# Minibinder variants against an Aeromonas tryptophan-rich protein

A tryptophan in a loop near the end of the target chain marks this binding site, alongside strands bearing aromatic, aliphatic and polar side chains. The target is a tryptophan-rich protein from Aeromonas, or possibly one domain of it.

Target sequence: MYPSDTLLFTKWTRVAGADDTHYFLVVACERNGAGDLAKVTLQDIEDLSEQEVDCHELEESQHWFAGWR

Starting minibinder, 77 residues: MTEKQRLIRRYIVKAINTILDKMENGEKLNTLDDFDALMEELKKEMGVSSKLEKEAFESAKKIARVLFIARLAAKAQ

Folding the sequences together gives this model.
Amino acid sequence: MYPSDTLLFTKWTRVAGADDTHYFLVVACERNGAGDLAKVTLQDIEDLSEQEVDCHELEESQHWFAGWR
Amino acid sequence: MTEKQRLIRRYIVKAINTILDKMENGEKLNTLDDFDALMEELKKEMGVSSKLEKEAFESAKKIARVLFIARLAAKAQ
């Protein structure tokens, strides 16, 4: 199993406010020069918009949560 | 969020979870025909019957198809 594939198609929730939650899937992963996973592309499952998010932000942001919660 | 949007979200979540589960288990799901068959089975399983439910399911299926195609493209790399 490759490290970059560990996050591919994992499920995420972004919470922007009390009633402002959106569900995402990781649809792409990007590594840095050290081979560590650096960025992921998250696709909103309702409107299909995409955004790049640093893996650091996924792990440490108060707005990103693992799973569709 | 509207009632229709809540249904669409519920159907999308079920559809994507089903797709990912089948792919993880090694089940054949590699063509749009496979996808269509799966969505018909899901429609029955979820008891989609009212006009609102049918409209929501069709919207969810369109979104799930895009995500399915994106998943296939990602695996091809």

All structures here are computed, and every effect on binding is a prediction rather than a measurement. The binder faces the target with helix 1, which includes positions 9 to 20, and helix 3, which includes positions 63 to 75. Each trial makes substitutions in the parent, the best binder so far, and is compared with it.

## 1. p.Ile16Leu

Binder Ile16 rests against the loop tryptophan, target Trp68. With leucine here, the design is predicted to bind far more tightly and becomes the parent. Leu16 keeps that contact and also reaches target Ile45, suggesting that branching farther from the backbone fits this hydrophobic patch better. Elsewhere, binder Met23 meets target Phe9, while binder Arg71 leaves that ring for target Val27 and Glu50.

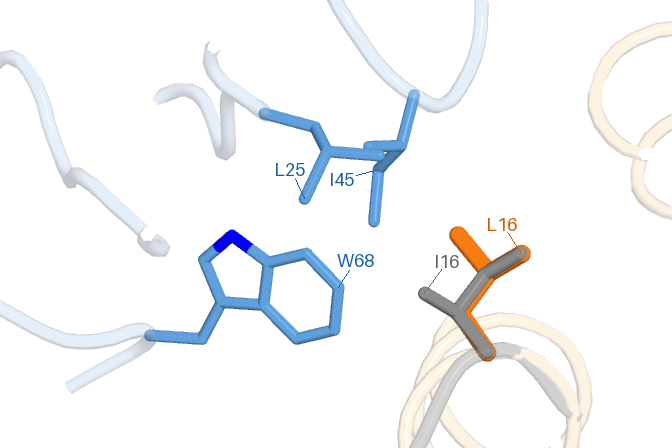
The p.Ile16Leu site, with the old side chain in gray, the new one in orange, and target Leu25, Ile45 and Trp68 in blue. These views use one predicted model apiece and draw its polar contacts as dashes; the text counts only contacts that most of the models share.

## 2. p.Ile63Arg

On helix 3, binder Ile63 touches target Leu48. Predicted binding is weaker with arginine, so the parent stays. Arg63 lies against target Glu46 and hydrogen bonds to its backbone, but binder Leu20 and Met23 give way to Arg71 and Ala74 at target Phe9. In this parent, the new bond may not repay the disturbed packing.

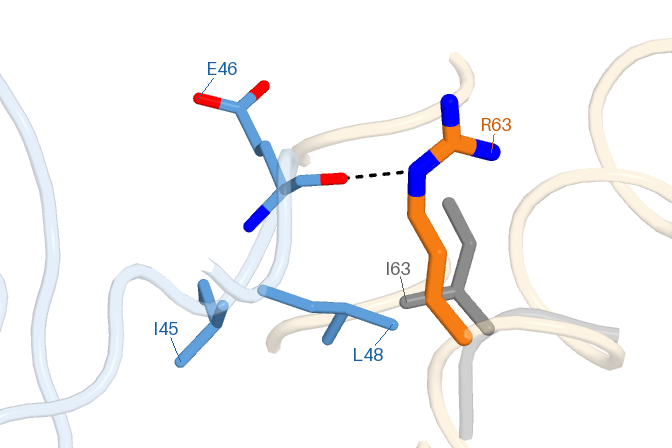
Binder p.Ile63Arg beside target Ile45, Glu46 and Leu48.

## 3. p.Leu72Glu

Binder Leu72 lies against the ring of target Phe9. The substitution is expected to hurt greatly and is dropped. Glu72 finds no lasting partner, and binder Arg71 loses its salt bridge to target Glu50. A negative charge probably suits this aromatic neighborhood poorly.

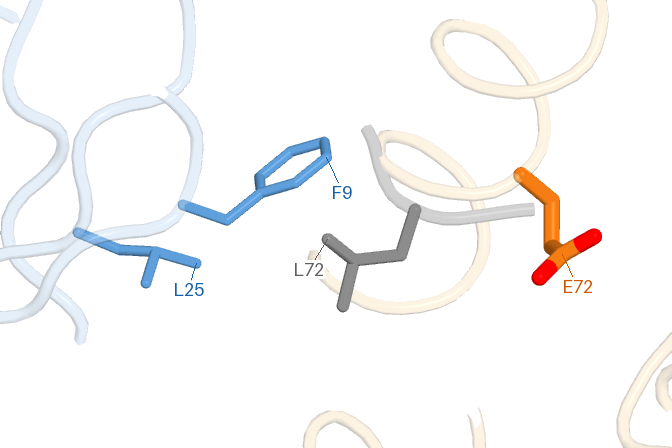
Binder p.Leu72Glu with target Phe9 and Leu25.

## 4. p.Leu16Lys + p.Ile63Val

Binder Leu16 contacts target Ile45 and Trp68, and binder Ile63 contacts target Leu48. This variant is predicted to bind much more weakly. It cannot be placed reliably on the target, so its contacts are unknown. Burying lysine's charge in a hydrophobic patch is a plausible cause, although the valine may contribute.

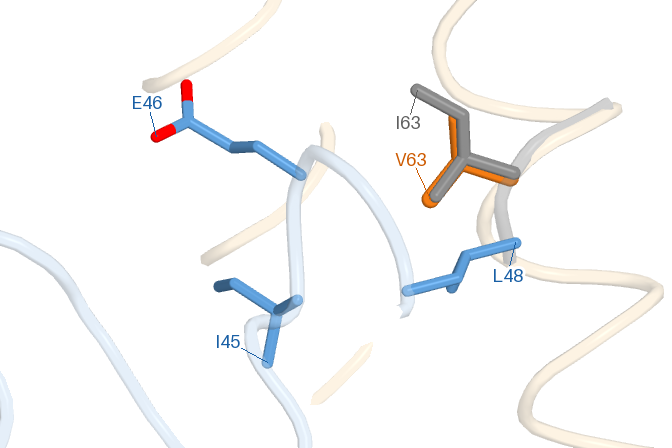
Binder p.Ile63Val near target Ile45, Glu46 and Leu48, with the variant laid onto the parent's pose.

## 5. p.Lys75Arg

Near the end of helix 3, binder Lys75 leans on target Phe9. Arginine preserves the charge, yet predicted binding is far weaker. Arg75 makes no persistent contact, and binder Arg71 and Ala74 replace Leu20 and Met23 against the ring. The broad guanidinium group may fit less easily here than lysine's slender chain.

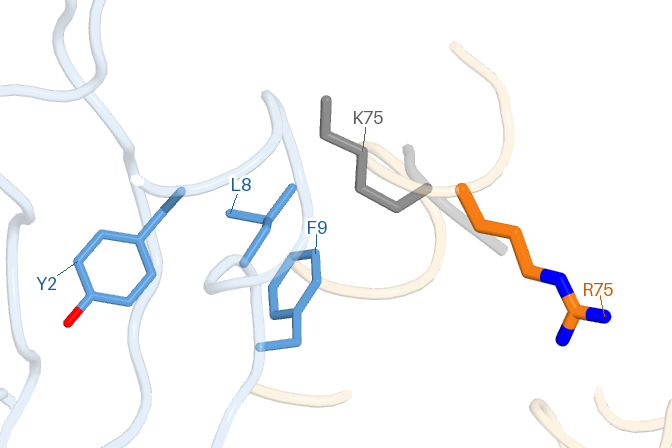
Binder p.Lys75Arg with target Tyr2, Leu8 and Phe9.

## 6. p.Arg9Lys

Binder Arg9 hydrogen bonds to the backbone of target Thr21, lies against Tyr23 and Glu46, and forms a salt bridge with the latter. The lysine variant is predicted to bind far more weakly. No dependable bound arrangement emerges. Positive charge alone seems insufficient, perhaps because arginine's flat, branched tip can serve several partners at once.

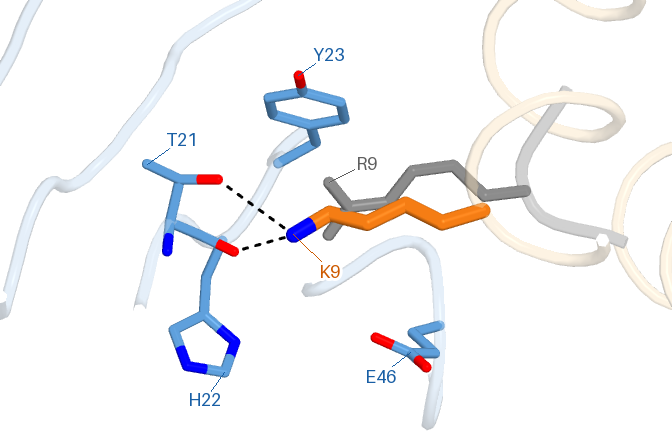
Binder p.Arg9Lys among target Thr21, His22, Tyr23 and Glu46.

## 7. p.Arg9Met

Methionine replaces the same binder arginine, which links target Thr21, Tyr23 and Glu46. This is expected to hurt severely. The binder adopts a different pose, with Met9 against target Tyr23, Ile45 and Trp68. Methionine cannot reproduce arginine's polar bonds, which probably help set the position of helix 1.

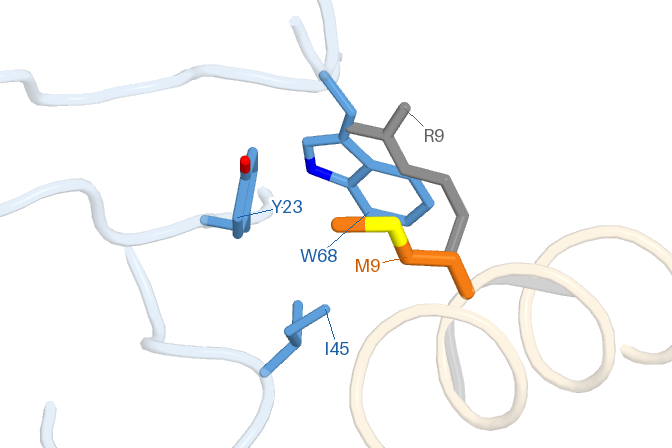
Binder p.Arg9Met with target Tyr23, Ile45 and Trp68, the parent being laid onto the new pose.

## 8. p.Leu67Glu

Binder Leu67 sits among target Gln43, Ile45 and Leu48. Predicted binding becomes much weaker with glutamate, and the binder's placement is uncertain. A carboxylate would likely have to shed water on this largely nonpolar surface without gaining a countercharge.

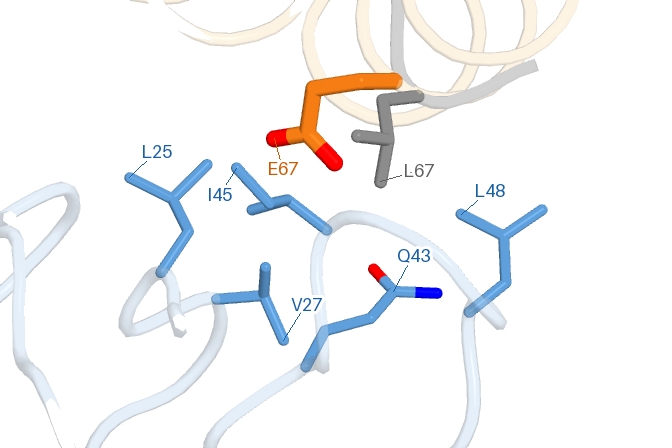
Binder p.Leu67Glu, overlaid on the parent's pose, with target Leu25, Val27, Gln43, Ile45 and Leu48.

## 9. p.Leu16His

Binder Leu16 spans target Ile45 and Trp68. With histidine in its place, the design is predicted to bind far more weakly. The modeled complex is too uncertain to supply contacts, but a rigid, polar ring is plausibly a poor substitute for leucine's aliphatic branches.

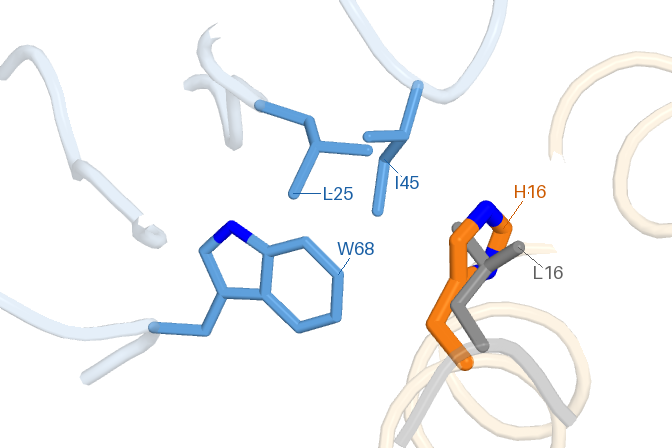
Binder p.Leu16His beside target Leu25, Ile45 and Trp68.

## 10. p.Arg9Asp + p.Leu16Phe

In the parent, Arg9 engages target Thr21, Tyr23 and Glu46, while Leu16 covers target Ile45 and Trp68. Together the substitutions are expected to hurt badly, and they leave no trustworthy pose. Aspartate could repel target Glu46 and phenylalanine could crowd the patch, but their effects cannot be separated.

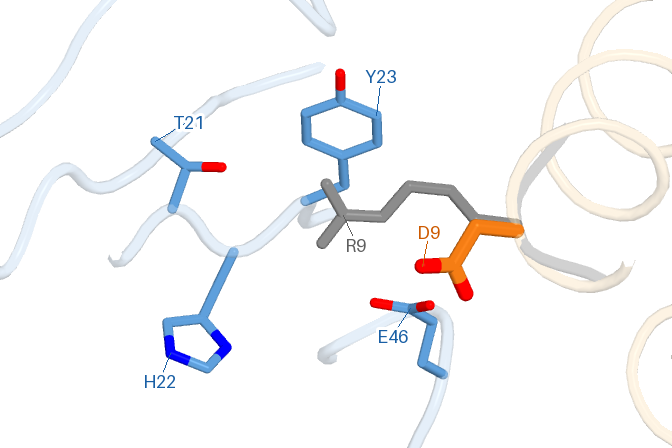
Binder p.Arg9Asp near target Thr21, His22, Tyr23 and Glu46, with the variant superimposed on the parent's pose.

## 11. p.Asn17Asp

Binder Asn17 hydrogen bonds to target Lys11 and touches Trp68. Predicted binding is far weaker with aspartate, and the variant has no well-defined position on the target. The parent's contacts do not readily explain this, since aspartate could in principle pair with the lysine.

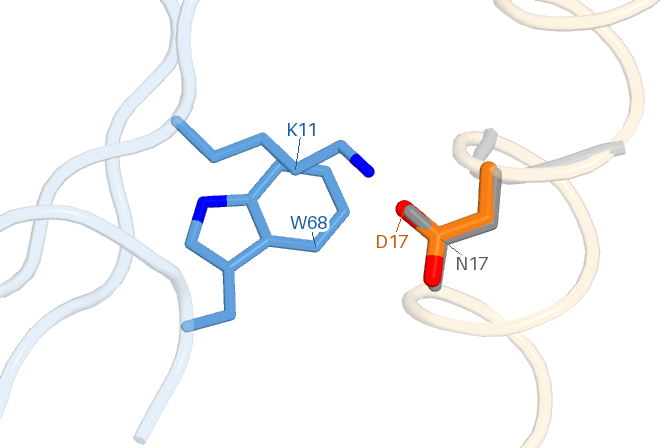
Binder p.Asn17Asp, laid onto the parent's pose, with target Lys11 and Trp68.

## 12. p.Ile12Tyr + p.Val13Tyr

Binder Ile12 meets target Ile45 and Glu46, and its neighbor Val13 meets target Tyr23 and Trp68. The double tyrosine variant is predicted to bind much more weakly. How it would dock is unresolved. Either ring, or both, may be too bulky to let helix 1 settle against the target.

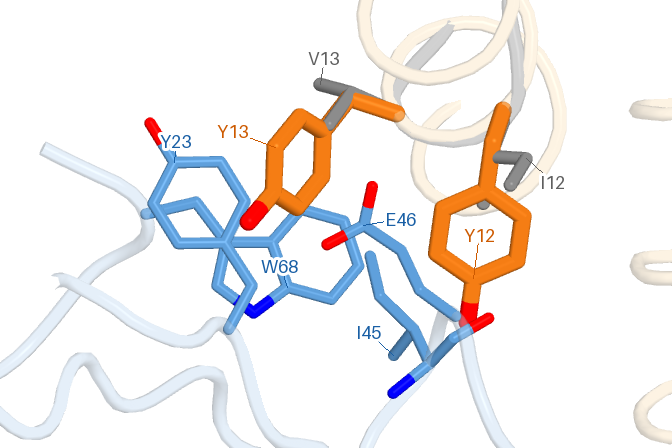
Binder p.Ile12Tyr + p.Val13Tyr, overlaid on the parent's pose, with target Tyr23, Ile45, Glu46 and Trp68.

## 13. p.Arg71Met

Binder Arg71 touches target Val27, hydrogen bonds to Gln43 and forms a salt bridge with Glu50. Methionine is expected to help, and it joins Leu16 in the new parent. Met71 settles against target Phe9 and Leu25. Binder Ala74 gains target Leu8 and Phe9, while binder Met23 and Leu72 leave Phe9. The new nonpolar packing apparently outweighs the lost polar bonds, which must compete with water.

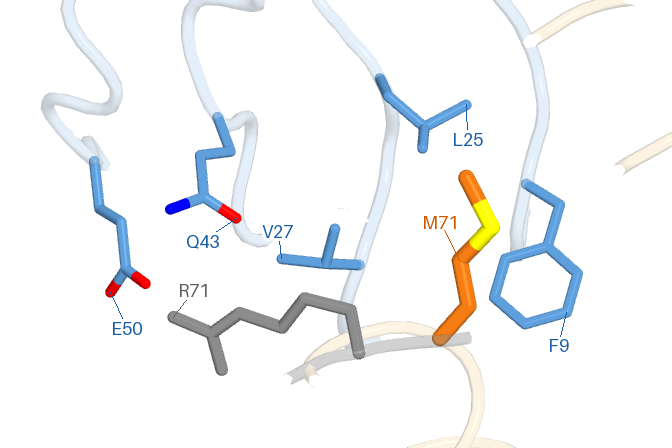
Binder p.Arg71Met among target Phe9, Leu25, Val27, Gln43 and Glu50.

## 14. p.Arg9Glu + p.Leu16Ile

Binder Arg9 holds target Thr21, Tyr23 and Glu46, and binder Leu16 rests on target Ile45 and Trp68. Predicted binding is much weaker for the pair, with no reliable complex to inspect. Both may contribute: glutamate would face a like charge, and isoleucine was the poorer residue in trial 1.

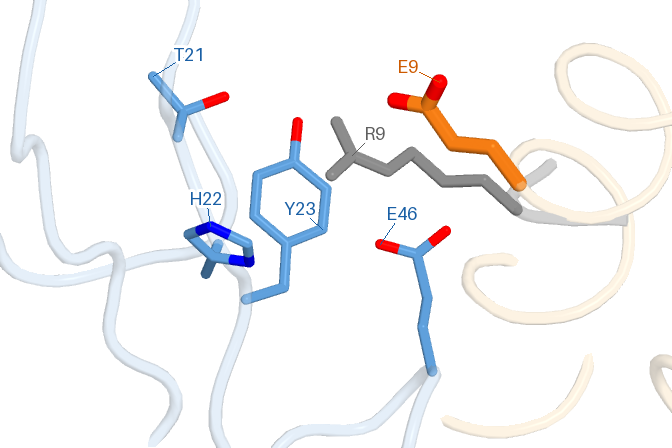
Binder p.Arg9Glu near target Thr21, His22, Tyr23 and Glu46, with the variant placed in the parent's pose.

## 15. p.Ile12Thr + p.Ile63Arg

Binder Ile12 contacts target Ile45 and Glu46, while binder Ile63 contacts target Leu48. The variant is predicted to bind more tightly, so both substitutions are carried forward. Thr12 retains only Ile45, and Arg63 hydrogen bonds to the Glu46 backbone while lying along Glu46 and Leu48. Binder Leu67 shifts from target Ile45 and Leu48 to Leu25, and binder Ala70 reaches target Val27.

Arg63 alone was unfavorable in trial 2, so context may matter. The smaller Thr12 could leave it room near target Glu46, but this parent also carries Met71, and neither new substitution can take sole credit.

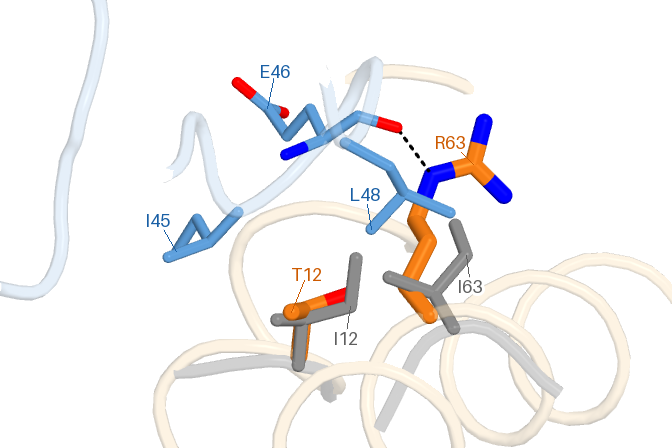
Binder p.Ile12Thr + p.Ile63Arg around target Ile45, Glu46 and Leu48.

## 16. p.Val13Leu + p.Arg63Ile

Binder Val13 touches target Tyr23 and Trp68, and binder Arg63 engages target Glu46 and Leu48. This combination is expected to hurt and is not kept. Leu13 adds target Ile45 as binder Thr12 loses it, Ile63 touches only Glu46, and binder Arg9 loses its bond to the side chain of target Thr21. Losing Arg63's hydrogen bond may matter, though the trial does not isolate it.

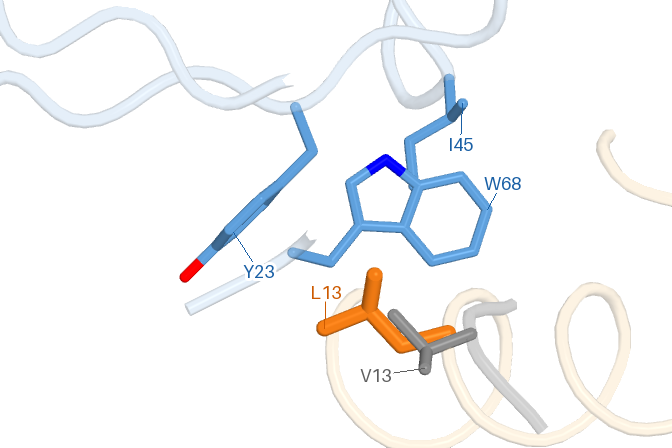
Binder p.Val13Leu beside target Tyr23, Ile45 and Trp68.

## 17. p.Arg9Asn + p.Leu16Tyr

The parent's Arg9 bonds to both backbone and side chain of target Thr21 and engages Tyr23 and Glu46, while its Leu16 touches target Ile45 and Trp68. Replacing both makes predicted binding far weaker and leaves the pose in doubt. Asparagine probably lacks the necessary reach and charge, and tyrosine may be too large; either could be responsible.

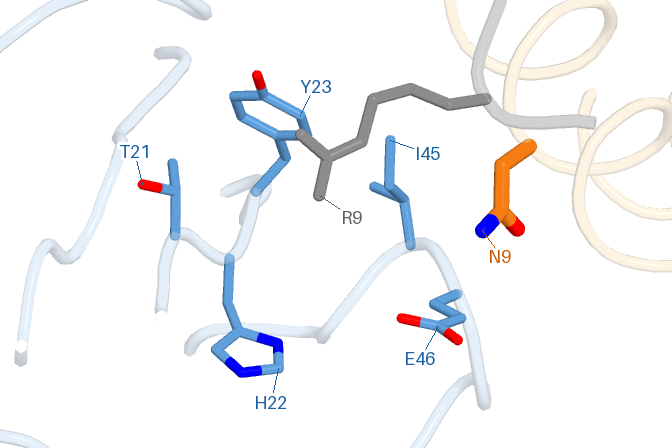
Binder p.Arg9Asn with target Thr21, His22, Tyr23, Ile45 and Glu46.

## 18. p.Leu67Trp

Binder Leu67 now lies against target Leu25 and Gln43. The tryptophan variant is predicted to bind much more weakly. Trp67 reaches target Phe9 and Leu25, but binder Ala70, Met71 and Ala74 lose target Val27, Leu25 and Leu8, respectively. The large ring seems to disrupt packing farther along helix 3.

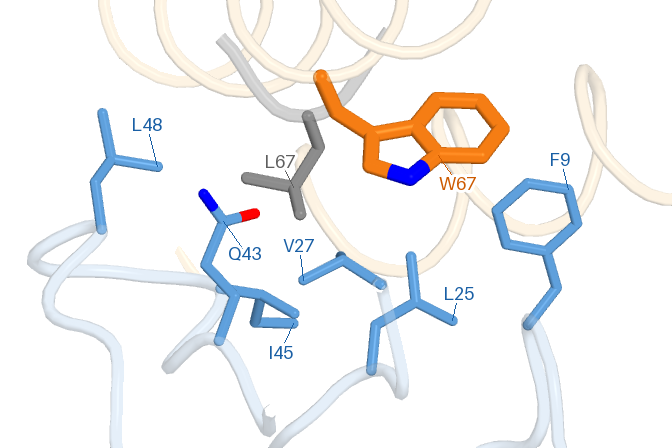
Binder p.Leu67Trp among target Phe9, Leu25, Val27, Gln43, Ile45 and Leu48.

## 19. p.Val13Leu + p.Asn17Asp

Binder Val13 sits against target Tyr23 and Trp68, while binder Asn17 bonds to target Lys11 and touches Trp68. Predicted binding is essentially unchanged, and the parent stays. Leu13 adds target Ile45, Asp17 forms a salt bridge with Lys11 but leaves Trp68, and binder Arg9 loses its bond to the side chain of target Thr21. Gains and losses may cancel. The contrast with trial 11 suggests that tolerance of Asp17 depends on the rest of the binder.

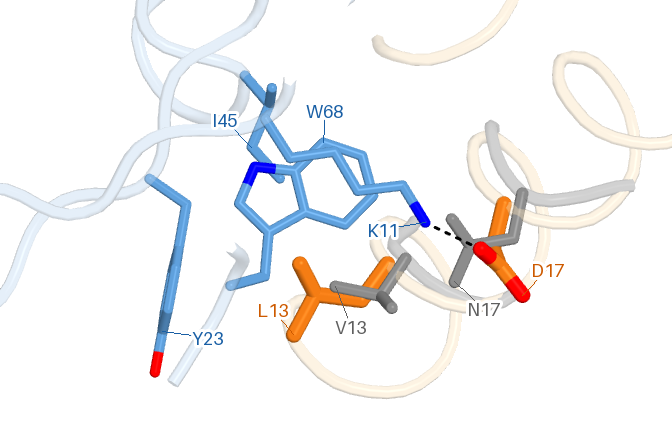
Binder p.Val13Leu + p.Asn17Asp with target Lys11, Tyr23, Ile45 and Trp68.

## What the target wants from a binder

The best design overall comes from trial 15. It carries p.Ile12Thr + p.Ile16Leu + p.Ile63Arg + p.Arg71Met, has a confidently modeled interface, and is predicted to bind far more tightly than the start.

Final sequence: MTEKQRLIRRYTVKALNTILDKMENGEKLNTLDDFDALMEELKKEMGVSSKLEKEAFESAKKRARVLFIAMLAAKAQ

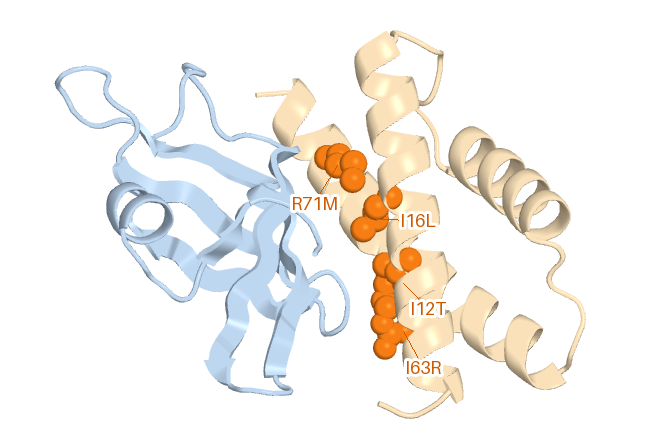
The whole final complex, with the target in pale blue, the binder in pale orange, and side chains that differ from the start as orange spheres.

On binder helix 1, the predictions favor arginine at position 9, joining target Thr21, Tyr23 and Glu46, and leucine at 16, spanning target Ile45 and Trp68. A compact aliphatic residue at 13 covers target Tyr23 and Trp68, and asparagine at 17 is the safer partner for target Lys11.

On helix 3, they favor medium-sized nonpolar side chains, Leu67 and Met71, over the surface around target Leu25 and Phe9, with binder Leu72 and Lys75 retained. Binder Arg63, bonded to the backbone of target Glu46, is favored in the company of binder Thr12 and Met71.

The predictions argue against replacing binder Arg9 or Lys75 even with a like charge, and against glutamate at 67 or 72. Variants with polar residues at 16, or bulky rings at 12, 13, 16 or 67, also fare poorly, although several of those substitutions appear only in pairs.